# Nanobody variants against UPF0102 protein Marpi_0078

The target is UPF0102 protein Marpi_0078, from Petrotogaceae.

Target sequence: MNNKGKIYEDIAVKFLKKKGFKILKRNFTTRIGEIDIIAKDGNTLVFVEVKGGKDYYGNPAYRVNISKINKIIRVANIYINKFKPNFEETRIDVIGINDKFEISYFPDQRLI

Starting nanobody, numbered sequentially along the chain: QVQLVESGGGMVQPGGSLRLSCAASGFTLSDARMSWVRRAPGKGPEWVSDISLDGNRIYYADSVKGRFTISRDNAKNTLYLQMNSLKPEDTALYYCVKPGRNIGDGDMSWGQGTQVTVSS

All structures, gains, losses and ties described here are computed rather than measured.

## 1. p.Arg33Tyr and p.Arg57Tyr

With p.Arg33Tyr in CDR1 and p.Arg57Tyr in CDR2, the nanobody underperforms the starting design, the first baseline, in silico. Binder Arg33 originally forms salt bridges with target Glu89 and Asp108, and binder Arg57 with target Asp41. The variant has no reliable pose, but losing positive charge opposite these acids is a plausible cause.

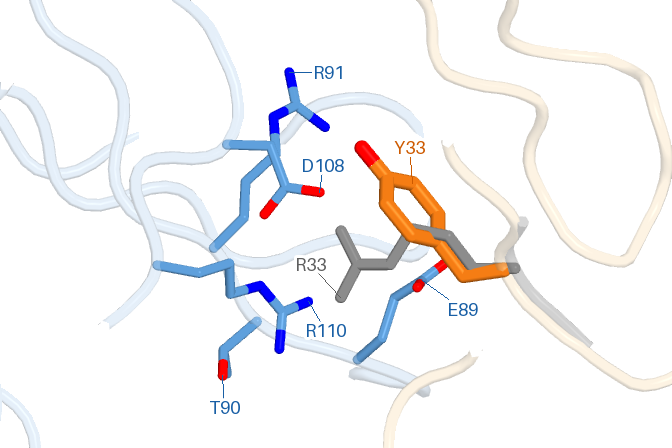
The p.Arg33Tyr swap is overlaid on the baseline pose, with the old side chain gray, the new one orange, and target residues including Glu89 and Asp108 blue. The close-ups each come from a single predicted structure, whose polar contacts are dashed; only those that persist from model to model count as bonds in the text.

## 2. p.Arg33Glu and p.Arg101Leu

Combining p.Arg33Glu with the CDR3 swap p.Arg101Leu gives a poorer predicted binder. In the baseline, binder Arg101 hydrogen-bonds to target Thr90, backbone to backbone. The new contacts are uncertain. Glutamate at 33 could repel target Glu89 and Asp108, although this step cannot separate the swaps.

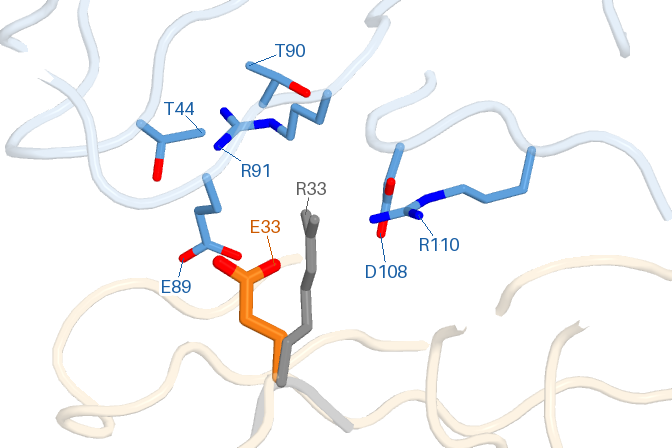
Laid onto the baseline pose, p.Arg33Glu appears with target Glu89, Asp108 and Arg110.

## 3. p.Arg33Tyr and p.Asn102Phe

A variant carrying p.Arg33Tyr and, in CDR3, p.Asn102Phe is less likely to bind, by the model. Tyrosine cannot reproduce the salt bridges of binder Arg33, and phenylalanine lacks the amide with which binder Asn102 hydrogen-bonds to target Thr90. No dependable complex emerges, and on this evidence either swap could be responsible.

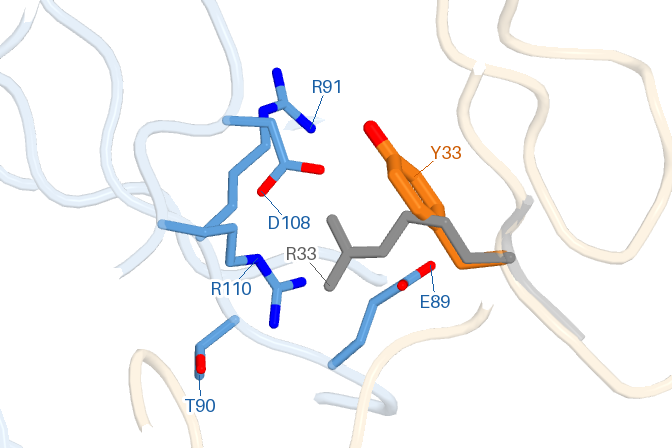
Target Glu89, Thr90 and Asp108 accompany p.Arg33Tyr, superimposed on the baseline pose.

## 4. p.Arg101Asp

The single swap p.Arg101Asp underperforms in silico. Aspartate could in principle keep the backbone bond to target Thr90, yet the model cannot place the variant with confidence. Target Glu88 and Glu89 lie nearby, which suggests that a positive side chain suits this position better than a negative one.

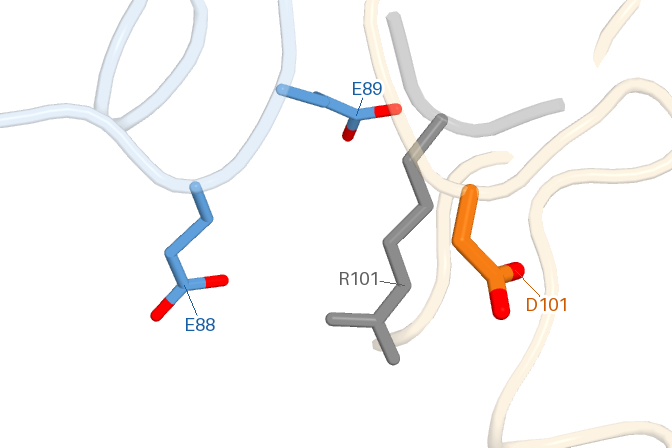
The p.Arg101Asp swap is set on the baseline pose with target Glu88 and Glu89.

## 5. p.Leu53Gln and p.Tyr59Val

The CDR2 swaps p.Leu53Gln and p.Tyr59Val leave predicted binding about level, and neither is kept. Binder Leu53 rests against target Glu89, whereas Gln53 hydrogen-bonds to it. Binder Val59 still touches target Pro107 but gives up the tyrosine's hydrogen bonds to target Asp41 and Arg91 and its contact with Tyr105. Either both positions are tolerant, or a gain offsets a loss.

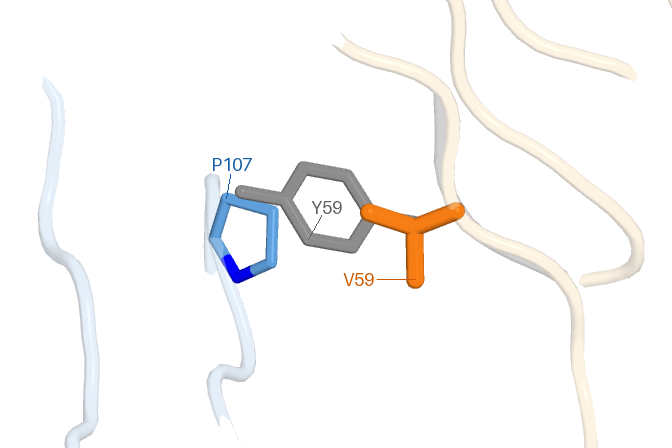
The p.Tyr59Val swap is shown with target Pro107, the old binder laid onto the new pose.

## 6. p.Arg33Thr and p.Arg101Leu

Together, p.Arg33Thr and p.Arg101Leu make a poorer predicted binder. Its placement is unresolved, but short, neutral threonine cannot form salt bridges with target Glu89 and Asp108. Aromatic, acidic and small polar replacements for binder Arg33 all accompany losses, though always alongside another swap.

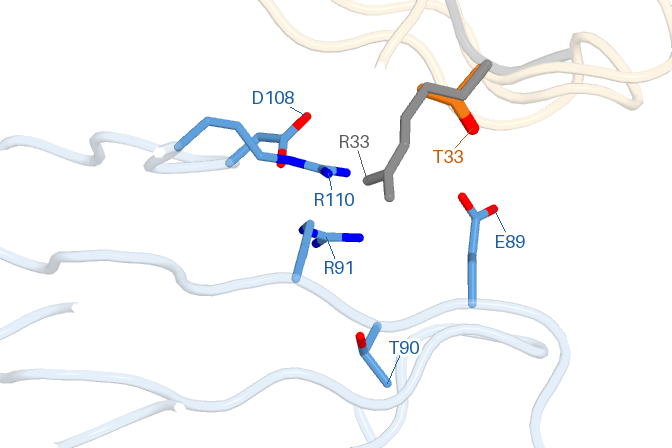
An overlay on the baseline pose shows p.Arg33Thr with target Glu89, Arg91 and Asp108.

## 7. p.Leu53Ile and p.Arg101Phe

By the model, p.Leu53Ile with p.Arg101Phe makes binding less likely, so the starting design remains the baseline. The first swap conservatively reshapes a side chain touching target Glu89, while the second removes a positive charge near the same acid. Charge loss would fit step 4, but there is no trustworthy pose to support that reading.

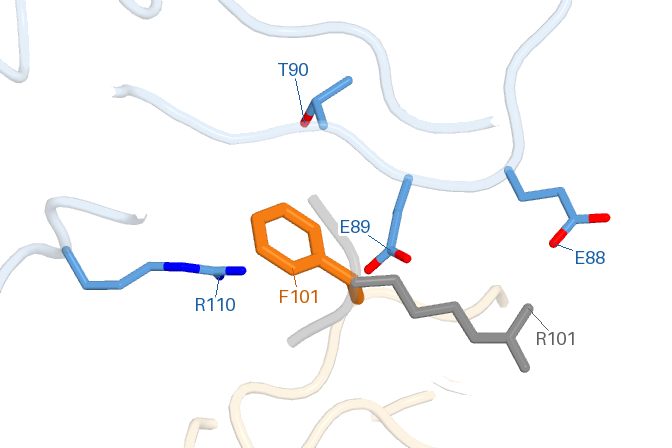
Placed on the baseline pose, p.Arg101Phe is drawn with target Glu88, Glu89 and Thr90.

## 8. p.Asn102Phe

On its own, p.Asn102Phe outperforms the baseline in silico and is carried forward. The asparagine's hydrogen bond to target Thr90 gives way to a ring lying against target Phe87, Glu88 and Glu89. Binder framework residue Trp47 also gains contact with target Pro107.

Covering an aromatic neighbor and the carbon portions of the glutamates appears to be worth more than the polar contact. The result also points to p.Arg33Tyr as the liability in step 3.

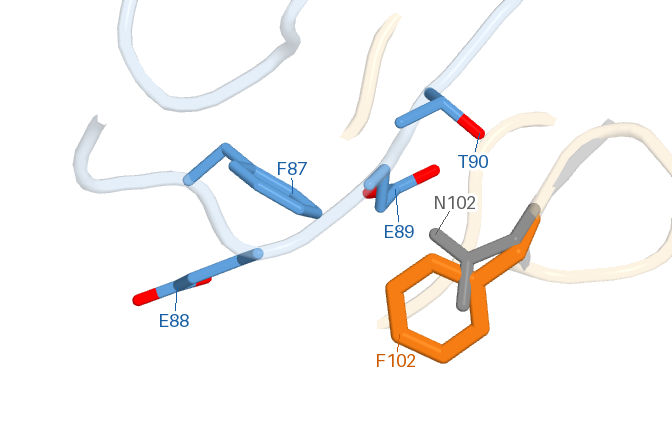
The p.Asn102Phe swap appears with target Phe87, Glu88, Glu89 and Thr90.

## 9. p.Phe102Tyr and p.Met108Asp

With the CDR3 swaps p.Phe102Tyr and p.Met108Asp, the nanobody is about as likely to bind, by the model, and the baseline stands. Binder Tyr102 retains packing with target Phe87 and Glu89, but not Glu88. Binder Asp108 forms a salt bridge with target Arg110, which methionine only leans against. That pairing may be offset elsewhere, as binder Arg33 and Tyr59 lose contact with target Arg91 and Lys19, respectively.

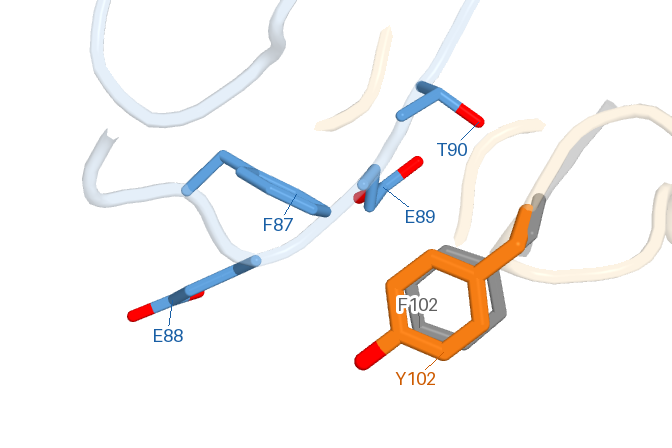
Target Phe87, Glu88, Glu89 and Thr90 are drawn with p.Phe102Tyr.

## 10. p.Ser35Asp and p.Gly100Tyr

Introducing p.Ser35Asp in CDR1 and p.Gly100Tyr in CDR3 yields a far poorer predicted binder. In the baseline, binder Ser35 grazes target Asp108, and the backbone of binder Gly100 hydrogen-bonds to target Arg110. The variant finds no convincing bound arrangement. Repulsion between aspartates, crowding where glycine leaves room, or both could account for this.

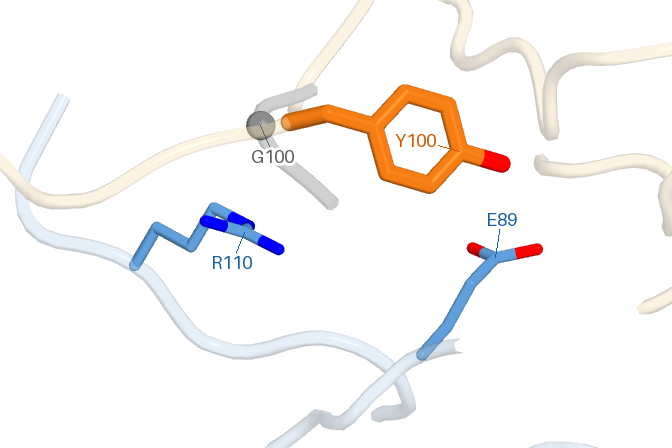
The p.Gly100Tyr swap is superimposed on the baseline pose with target Glu89 and Arg110.

## 11. p.Pro99Asn and p.Met108Lys

The CDR3 pair p.Pro99Asn and p.Met108Lys roughly matches the baseline in silico and is not retained. Both original residues pack against target Arg110, whereas binder Asn99 only brushes it and Lys108 scarcely reaches target Leu111. Binder Tyr59 gains a hydrogen bond to target Arg91, while binder Arg33, Trp47 and Tyr59 each lose some packing. The contacts do not readily explain the tie.

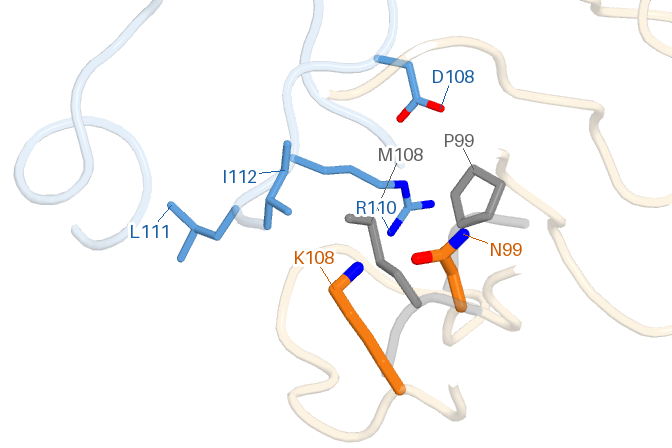
The p.Met108Lys and p.Pro99Asn swaps appear with target Asp108, Arg110, Leu111 and Ile112.

## 12. p.Tyr59His and p.Gly104Trp

Pairing p.Tyr59His in CDR2 with p.Gly104Trp in CDR3 produces a far better predicted binder, which becomes the baseline. Binder Gly104 hardly meets target Ile73, but Trp104 lies against target Ile80, Phe87 and Thr90. Binder His59 preserves the hydrogen bond to target Asp41 and the contact with Lys19, while its other packing shifts from target Tyr105 and Pro107 to Phe21 and Asp41.

Elsewhere, binder Val37 reaches target Leu111 and binder Arg57 reaches target Gly42. Against this, binder Trp110 leaves target Ile112, and binder Lys65 approaches the like-charged target Lys19. Burial of hydrophobic surface by the large indole is a plausible source of the gain, but neither swap is tested alone.

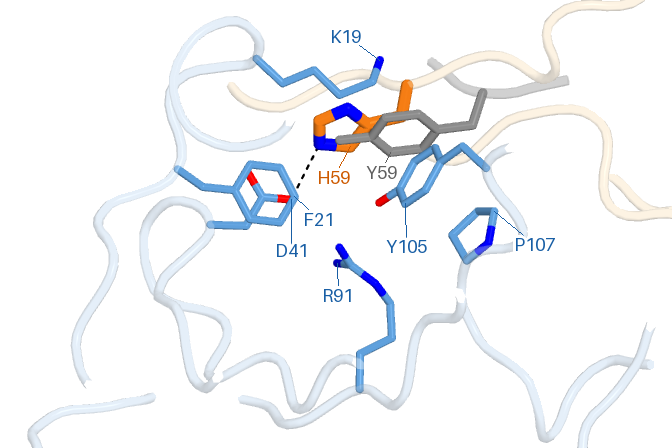
The p.Tyr59His swap is shown with target Lys19, Phe21, Asp41, Tyr105 and Pro107.

## 13. p.Gly106Tyr

Predicted binding is essentially unchanged by p.Gly106Tyr in CDR3, so the baseline keeps glycine. Neither residue makes a persistent contact with the target, suggesting that the ring is accommodated here without contributing to the interface.

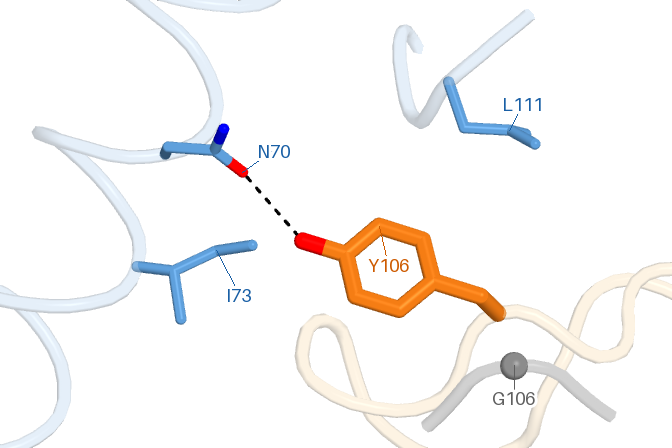
Target Asn70, Ile73 and Leu111 are displayed with p.Gly106Tyr.

## 14. p.Ile103Trp

The CDR3 swap p.Ile103Trp underperforms by a wide margin in silico. Binder Ile103 nestles among target Phe47, Ile73, Thr90, Arg91 and Ile92, with a backbone hydrogen bond to Thr90. Tryptophan keeps most of these neighbors, adds target Ala76 and Arg110, and hydrogen-bonds to Asn77, but loses the Arg91 contact and the backbone bond.

Binder Arg101 and Phe102 also lose hydrogen bonds to target Glu88 and Arg110, respectively. The indole is probably too large for this site and displaces the surrounding loop.

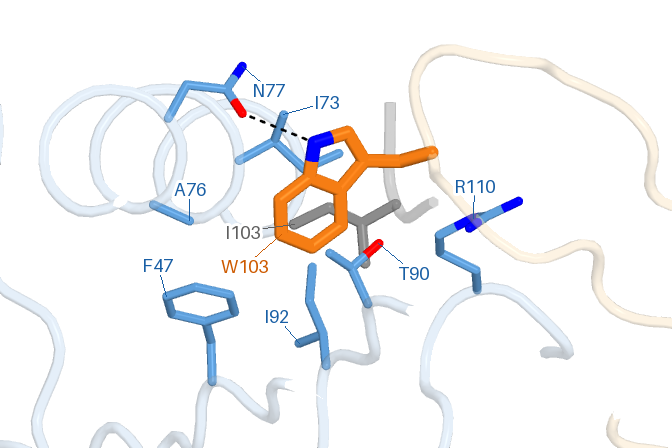
The p.Ile103Trp swap appears with target Phe47, Ile73, Asn77, Thr90 and Ile92.

## 15. p.Pro99Tyr and p.Ile103Pro

With p.Pro99Tyr and p.Ile103Pro, the nanobody is far less likely to bind, by the model. In the baseline, binder Pro99 contacts target Leu111 and Ile103 occupies the hydrophobic site, but the variant's position cannot be established. Proline at 103 has less reach and no backbone NH, so it may disrupt both packing and bonding to target Thr90. Tyrosine at 99 could also alter the loop's shape.

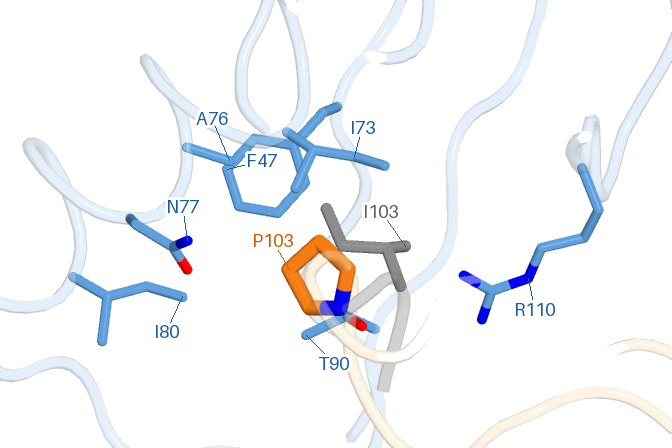
Target Phe47, Ile73, Ile80 and Thr90 are shown with p.Ile103Pro.

## 16. p.Gly106Tyr and p.Met108Asp

Combined, p.Gly106Tyr and p.Met108Asp greatly outperform the baseline in silico, and both are kept. Where glycine has no lasting contact, binder Tyr106 hydrogen-bonds to target Asn70 and rests against Ile73 and Arg110. Binder Asp108 turns methionine's packing with target Arg110 into a salt bridge and still touches Leu111.

The backbone hydrogen bond to target Arg110 passes from binder Phe102 to Ile103. Binder Trp104 also reaches target Asn77, while binder Arg101 loses its bond to target Glu88.

Tyr106 alone is neutral in step 13, as is the pair containing Asp108 in step 9. The salt bridge may therefore position target Arg110 and the loop so that the tyrosine can engage. Such cooperation remains an inference, because p.Met108Asp is never tested alone on this baseline.

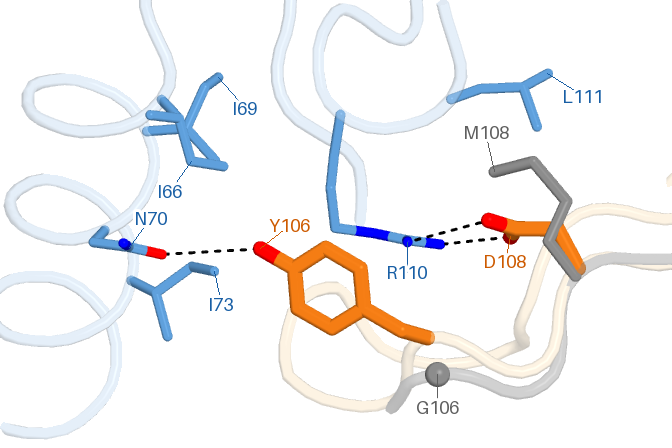
The p.Met108Asp and p.Gly106Tyr swaps are drawn with target Asn70, Ile73, Arg110 and Leu111.

## Final design and target preferences

The step 16 design is the best overall, a far better predicted binder than the start, with a confidently modelled interface. It carries p.Tyr59His, p.Asn102Phe, p.Gly104Trp, p.Gly106Tyr and p.Met108Asp.

Final sequence: QVQLVESGGGMVQPGGSLRLSCAASGFTLSDARMSWVRRAPGKGPEWVSDISLDGNRIHYADSVKGRFTISRDNAKNTLYLQMNSLKPEDTALYYCVKPGRFIWDYDDSWGQGTQVTVSS

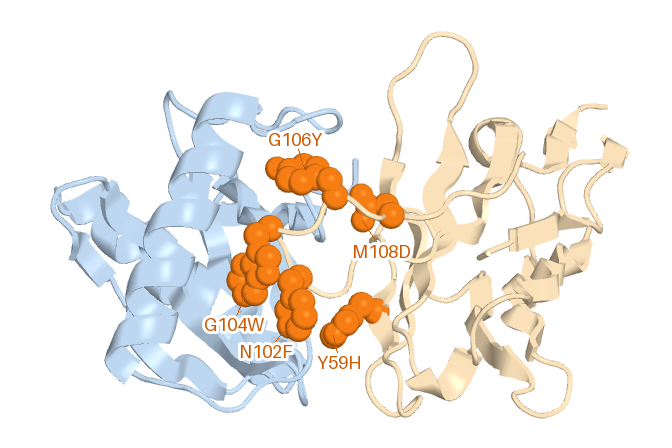
The whole final complex shows the target in pale blue and the binder in pale orange, with side chains that differ from the start as orange spheres.

The predictions favor a CDR3 that hydrogen-bonds through its backbone to target Thr90 and covers the adjacent hydrophobic surface. This means isoleucine at binder position 103, among target Phe47, Ile73 and Ile92, and an aromatic ring at 102 against target Phe87. Binder Trp104 and His59 are favored as a pair, as are binder Tyr106 and Asp108 around target Arg110.

The model also prefers arginine at binder positions 33 and 101, facing the target's acidic residues, with weaker evidence for Arg57 opposite target Asp41. It disfavors an acid at 101, tryptophan at 103, and the combinations that remove those arginines, put proline at 103, or join an acid at 35 with a bulky residue at 100.